Shaping a minibinder against a DUF6265 protein

A phenylalanine sits in a surface loop of the DUF6265 domain-containing protein from Flavilitoribacter nigricans, wedged in sequence between an aspartate and a proline. It is a landmark of our target site, which also takes in an arginine-rich strand near the N-terminus. Our binder has 69 residues. Every structure and outcome here comes from computation, with no experiment behind it.

The target sequence: MSRSERQRIGSMKYPHQKQTGLKNGVLATARPGWSGSEWCWKFSLLIWLGLFLSCSAAKTERLDFLTGTWKVSGKEQYEVWEKNGKRGFRGYAYRGTGAEQQITERLEIRLRNGRLVYEATVPDQNEGATIRFSLNEALTDRFSFENAQHDFPKKIQYRLLTADRIEVTVLGEAGKGFSYIQERE

The starting binder: MEKTPEEYLKIIKERYPNDKIYNVSFDEKEKAYVLSVDDEEFVFDESEYTLKDAVQIFVGMTIGTNWKE

Backbone model:
Amino acid sequence: MSRSERQRIGSMKYPHQKQTGLKNGVLATARPGWSGSEWCWKFSLLIWLGLFLSCSAAKTERLDFLTGTWKVSGKEQYEVWEKNGKRGFRGYAYRGTGAEQQITERLEIRLRNGRLVYEATVPDQNEGATIRFSLNEALTDRFSFENAQHDFPKKIQYRLLTADRIEVTVLGEAGKGFSYIQERE
Amino acid sequence: MEKTPEEYLKIIKERYPNDKIYNVSFDEKEKAYVLSVDDEEFVFDESEYTLKDAVQIFVGMTIGTNWKE
């Protein structure tokens, strides 16, 4: 039996992730006066509704970079995303090439009650149940989808490095986990 | 009560395809948990990782499925 490669898993705890957002999750480019509801009373209901709809579209558009096919560096593992109307994205993870491709997860990112929610379904796990992870809107350097009630992972994070490279971080208890690079194909 | 390496290995073998060779052990010399699938070994220093941490991360990295105990 040939000598296998041994990989020592890093001793890295992921550092405290910085937060620069507003309390209600409105983007930093939103004017401070938006938190003061008195401005809404000076405008018609139609103007108020229009601003609300624009805020929802901005939430999903922040993830537009995700569309396409991404290959895990050094592996025949892939993640595919496409837009799913105005409500978000639909995707799949798979392994292998050609006729041996096997879908391992079905994925969605949906706007639910004003929040982006990452949904993953693994047919052979959790009795086929969908596991949901809500976006932590306080983070500005990455998109962190979180579910503290799940055993592992508790967080799935996407950090855009370049237009064609994403760092994915998968975290469990006490911020312990791993990261890998996905490259756009 | 925390599970032993042998108990976790049994769970991995029962839950995942058996066309691969898995192992879960503790290396007393290295003071580390050693988890493997076929020719790939992953080493988790005991000072930084519990066995549960190591199993969860190992499954996530090598099998690509979410762990649920």

In the starting model, the binder's third strand, around Glu41 to Phe44, pairs with the target's Glu5 to Ile9. Its second helix lies against the target's Phe152, Lys176 and Phe178, and its tail runs past the target's His150 and Pro153. Each variant is compared with the working design, the best one so far.

What does changing asparagine 66 to valine do to binding? Nothing notable, by prediction. This tail residue gives up its contact with the target's His150 and Pro153, leaning instead on Val122 and making a backbone hydrogen bond to Glu105. The trade appears to be even, and the starting binder remains the working design.

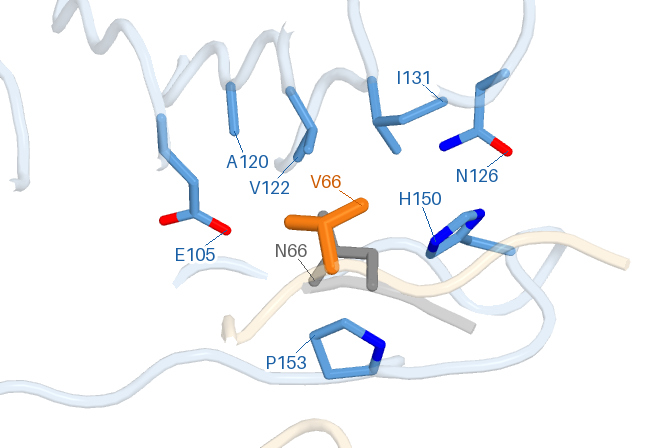
Asparagine 66 to valine, with the old side chain in gray, the new one in orange, and target residues including Glu105, Val122 and His150 in blue. Here and below, any dashes link polar atoms that lie close in one sampled model; a bond that most other predictions lack is treated as absent in the text.

Is the combination of tyrosine 49 to tryptophan, isoleucine 57 to phenylalanine and glycine 64 to proline expected to raise or lower affinity? It is expected to lower it sharply, and the model cannot place the binder reliably. Tyr49 had hydrogen-bonded to the backbone of the target's Gly10, while Ile57 lay against its Lys176, Gly177 and Phe178. Larger rings may crowd these spots, or proline may constrain the tail, but the effects cannot be separated.

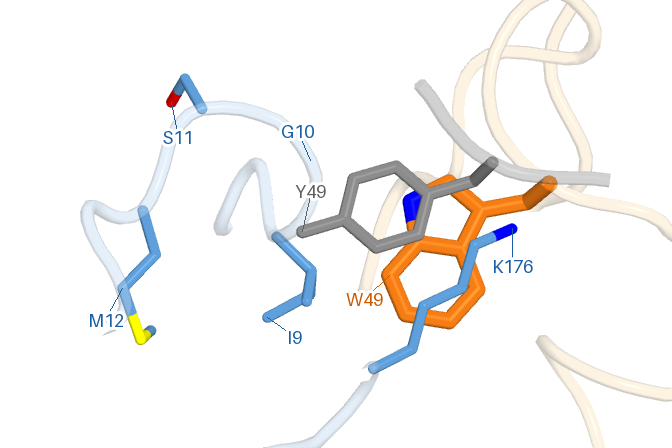
Tyrosine 49 to tryptophan, beside the target's Ile9, Gly10, Ser11 and Lys176.

Does changing tyrosine 16 to asparagine, aspartate 39 to glycine and glycine 60 to leucine help or harm? It harms predicted binding badly, again leaving no trustworthy arrangement. Asp39 had made a backbone hydrogen bond to the target's Ser4, while Tyr16 and Gly60 only grazed the target. Leucine may lack room near the target's Phe178, though a disturbed binder fold is also possible.

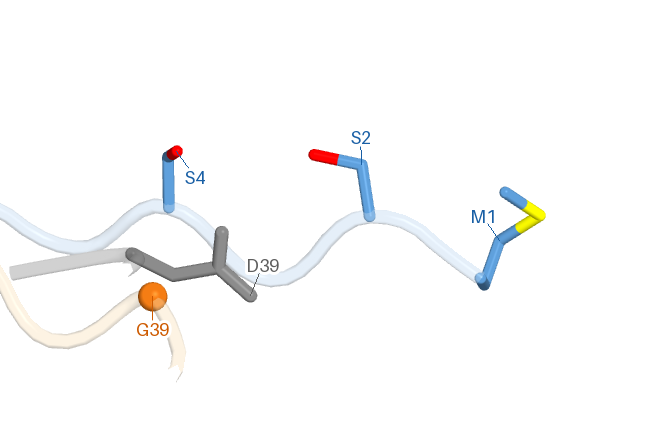
Aspartate 39 to glycine, near the target's Met1, Ser2 and Ser4.

How do aspartate 19 to asparagine and glycine 64 to alanine affect the favorability of binding? The computed favorability goes up a long way. The contacts explain little: residue 19 stays clear of the target, Ala64 just brushes its Glu105, and the binder's Asn66 gains a hydrogen bond to His150. Alanine could steady the backbone after the helix, but neither substitution is tested alone. Both enter the working design.

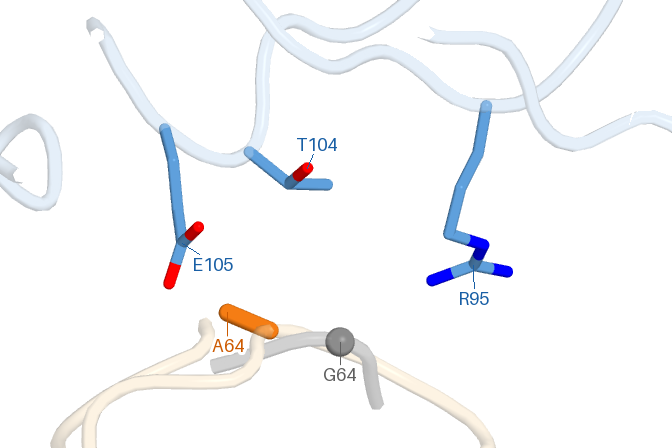
Glycine 64 to alanine, beside the target's Arg95, Thr104 and Glu105.

Do lysine 29 to glutamate, valine 34 to isoleucine and valine 43 to isoleucine leave the target more firmly bound? No, less firmly, according to the model. Val43 had paired its backbone with the target's Gln7 and Ile9 and nestled against Arg6 and Arg8. Ile43 keeps none of this, the binder shifts, and its Trp67 loses the backbone bond to the target's Phe152. Extra bulk at 34 or 43 may upset the strand pairing, although residue 29, away from the interface, changes too.

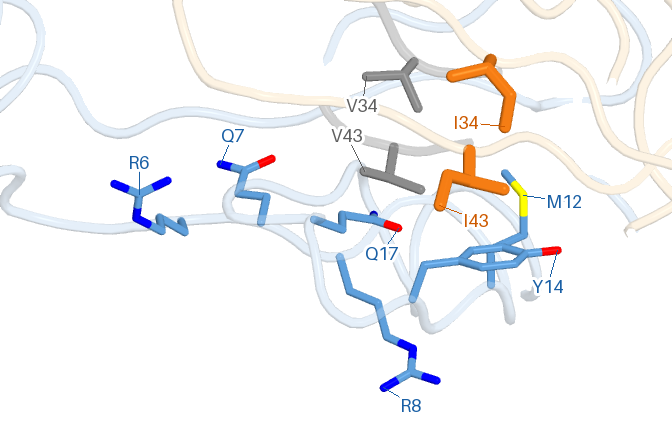
Valine 43 to isoleucine and valine 34 to isoleucine, with the target's Arg6, Gln7 and Arg8.

What is the impact of lysine 52 to asparagine, alanine 64 to lysine and asparagine 66 to histidine? Predicted binding strength falls steeply. His66 reaches widely, including to the target's Phe133, and Lys64 hydrogen-bonds to its Tyr180. However, neutral Asn52 cannot keep the salt bridge to the target's Asp151, and the binder's Gln56 also lets go of that aspartate. Those losses, or the long side chain at 64, may outweigh the new contacts.

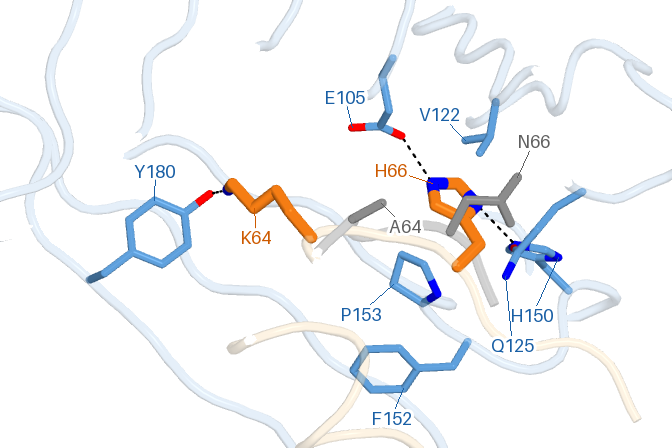
Asparagine 66 to histidine and alanine 64 to lysine, among the target's Glu105, His150, Pro153 and Tyr180.

What do isoleucine 63 to leucine, asparagine 66 to valine and lysine 68 to asparagine do to binding? They strengthen it in the prediction. The backbones of the binder's Gly60, Met61 and Leu63 now hydrogen-bond to the target's Arg95, a good match between a positive side chain and the end of a helix. Val66 settles against the target's Glu105, Val122 and Pro153, while Asn68 makes only glancing contact. Valine alone made no difference earlier, so the gain probably depends on its company. All three are carried forward.

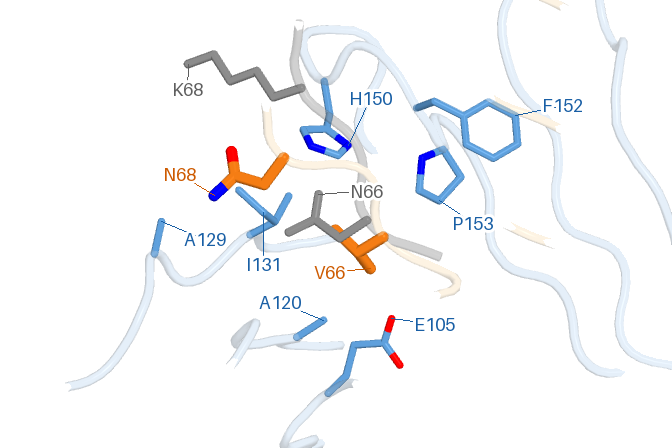
Asparagine 66 to valine and lysine 68 to asparagine, near the target's Glu105, Ala129, His150 and Pro153.

Is valine 66 to isoleucine expected to enhance or reduce affinity? It is expected to enhance it. Isoleucine keeps valine's contacts and extends to the target's Ala120 and Phe133, so its extra carbon seems to fill a largely hydrophobic pocket more completely. The gain comes even though the binder's Asp45 loses its salt bridge to the target's Arg8. Ile66 joins the working design.

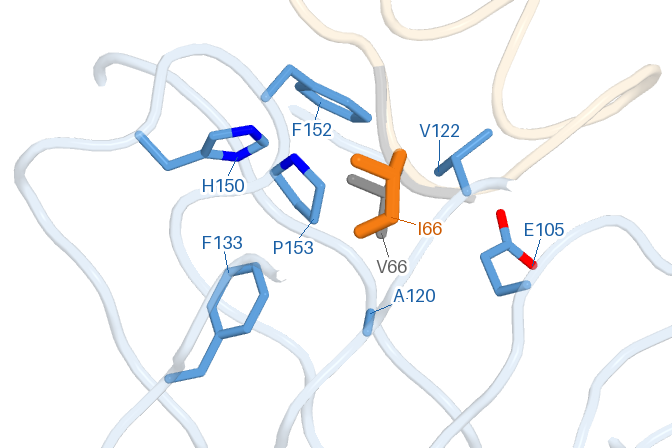
Valine 66 to isoleucine, among the target's Ala120, Val122, Phe133 and Pro153.

Does aspartate 53 to glutamate help or harm? Neither, really, as modelled. Both acids form a salt bridge from the helix to the target's Lys176. Glutamate also rests against that lysine, while the binder's Ile57 stops doing so. Either length seems to serve, and Asp53 stays.

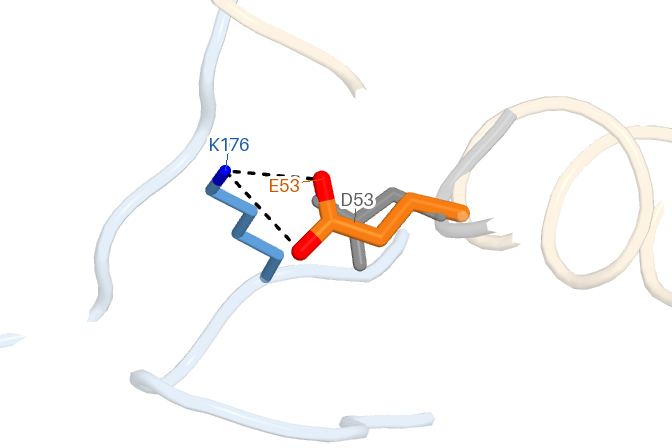
Aspartate 53 to glutamate, beside the target's Lys176.

How does binding respond to aspartate 39 to alanine, glutamine 56 to glycine and alanine 64 to glycine? Its computed favorability drops a great deal. Ala39 keeps the backbone pairing with the target's Glu5 but loses Arg3, Gly56 scarcely reaches its Phe152, and Gly64 loosens from its Thr104. The binder's Asp53 salt bridge disappears, as do the bonds from Gly60 and Met61 to the target's Arg95. Glycine within a helix is often destabilizing, making position 56 a plausible but unproven cause.

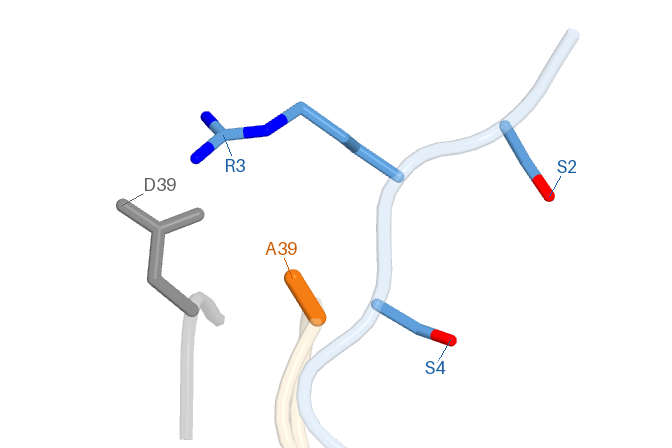
Aspartate 39 to alanine, near the target's Ser2, Arg3 and Ser4.

Is the target held more firmly with aspartate 53 to glutamate, alanine 64 to glycine and glutamate 69 to glutamine? No, about as firmly, by prediction. The salt bridge to the target's Lys176 survives, residue 69 still only skims its Asp151, and Gly64 sits loosely by its Thr104. Glycine is evidently tolerated here, which cautions against crediting Ala64 alone for the earlier large gain. The working design is unchanged.

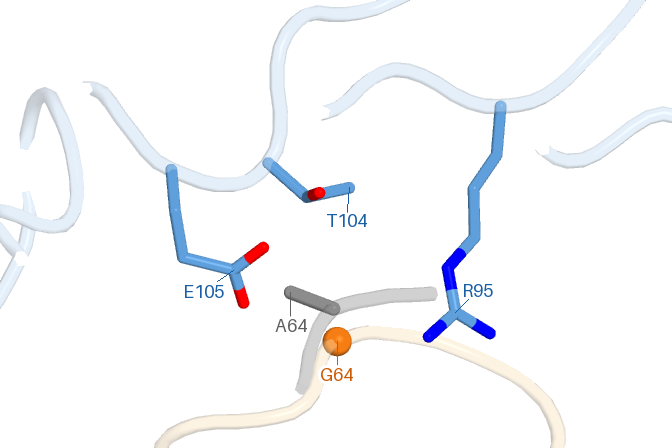
Alanine 64 to glycine, beside the target's Arg95, Thr104 and Glu105.

What is the impact of glutamine 56 to valine and alanine 64 to leucine? Modelled binding strength decreases greatly. Val56 still meets the target's Phe152, but Leu64 leaves Thr104 for Val72, Gln77 and Tyr180, and the binder's Gly60 and Met61 lose their bonds to the target's Arg95. Leucine may push the helix end out of place, though valine also suits a helix less well than glutamine does.

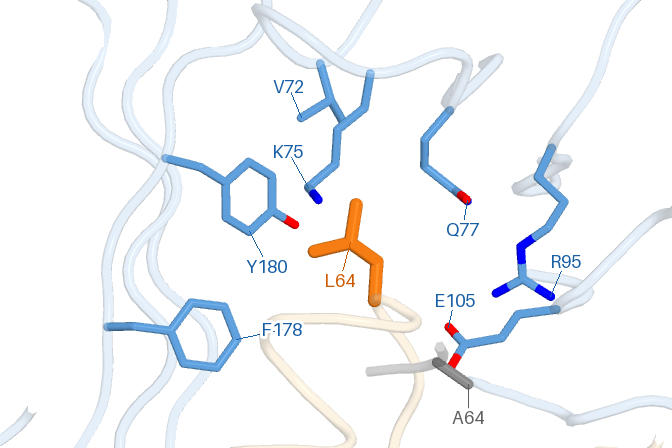
Alanine 64 to leucine, among the target's Val72, Gln77, Arg95 and Tyr180.

What does methionine 1 to proline do to binding? Predicted binding holds steady. Neither residue has a lasting contact with the target. The salt bridge between the binder's Asp45 and the target's Arg8 returns without evident benefit, suggesting that it matters little. Met1 stays.

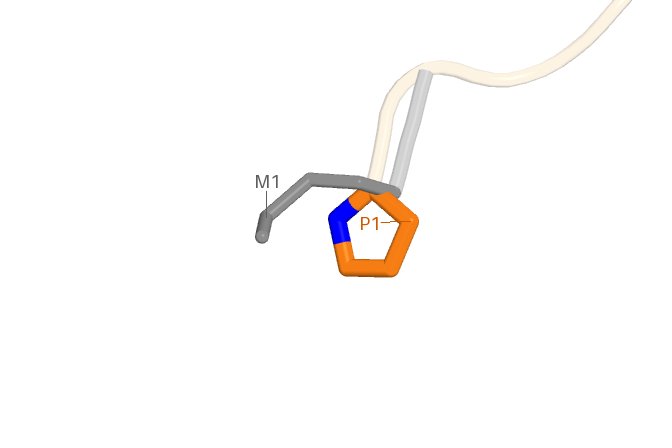
Methionine 1 to proline, with no target residue close enough to be drawn.

Are glutamate 41 to alanine, phenylalanine 44 to glycine and glutamate 48 to methionine expected to raise or lower affinity? They are expected to lower it. Ala41 loses both the salt bridge to the target's Arg6 and the backbone pairing with Glu5 and Gln7. Gly44 no longer covers the target's Ile9, and Met48 gives up its Ser11. A new salt bridge from the binder's Glu40 to the target's Lys75 apparently cannot make up for the loosened strand.

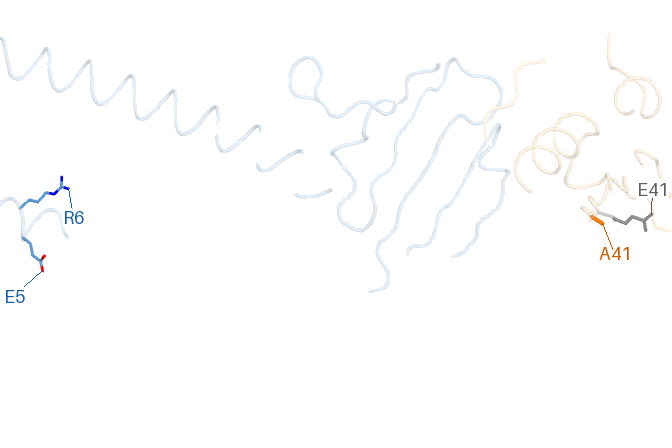
Glutamate 41 to alanine, beside the target's Glu5 and Arg6.

Do leucine 63 to asparagine, alanine 64 to glycine and threonine 65 to valine help or harm? They do heavy harm to predicted binding. The binder's residues 60, 61 and 63 all lose their backbone bonds to the target's Arg95. Val65 also drops threonine's backbone bond to the target's Glu105 and its contact with Pro153 and Val170. Since Gly64 was tolerated before, suspicion falls on positions 63 and 65, or on the combination.

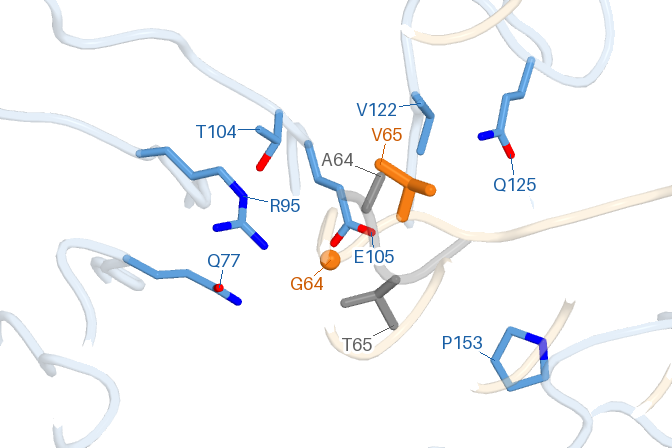
Threonine 65 to valine and alanine 64 to glycine, near the target's Arg95, Thr104, Glu105 and Pro153.

The best design overall is the one made by valine 66 to isoleucine. It differs from the start by Asn19, Leu63, Ala64, Ile66 and Asn68, and it is predicted to bind far better, with a confidently modelled interface.

Its sequence: MEKTPEEYLKIIKERYPNNKIYNVSFDEKEKAYVLSVDDEEFVFDESEYTLKDAVQIFVGMTLATIWNE

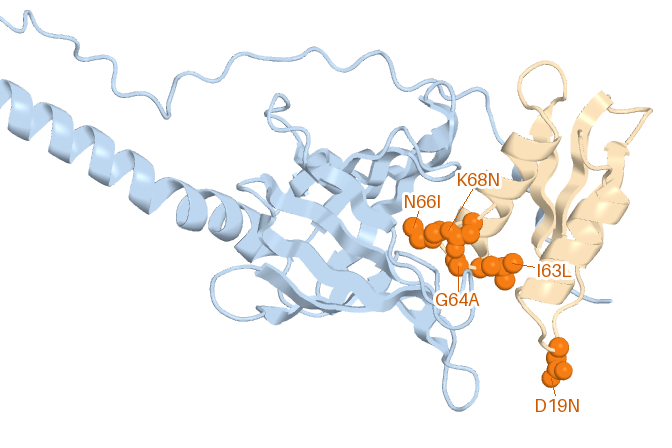
The whole final complex, with the target in pale blue, the binder in pale orange, and side chains that differ from the start as orange spheres.

The predictions favor a binder that pairs a strand with the target's Glu5 to Ile9, keeping an acid at binder position 41 for Arg6, valine at 43, and aromatic rings at 42, 44 and 49 around Ile9. Along the helix, they favor Lys52 opposite the target's Asp151, either acid at 53 opposite its Lys176, Gln56 against its Phe152, and backbone groups at 60 to 63 presented to its Arg95.

In the tail, they favor alanine or glycine at 64, threonine at 65, and Trp67 pairing its backbone with the target's Phe152. The clearest preference is isoleucine over valine at 66, reaching the target's Ala120 and Phe133. The things to avoid, though each was seen only alongside other substitutions, are bulk at binder positions 60 and 64, proline at 64, glycine at 44 or 56, and removing the charges that face the target's Arg6 and Asp151.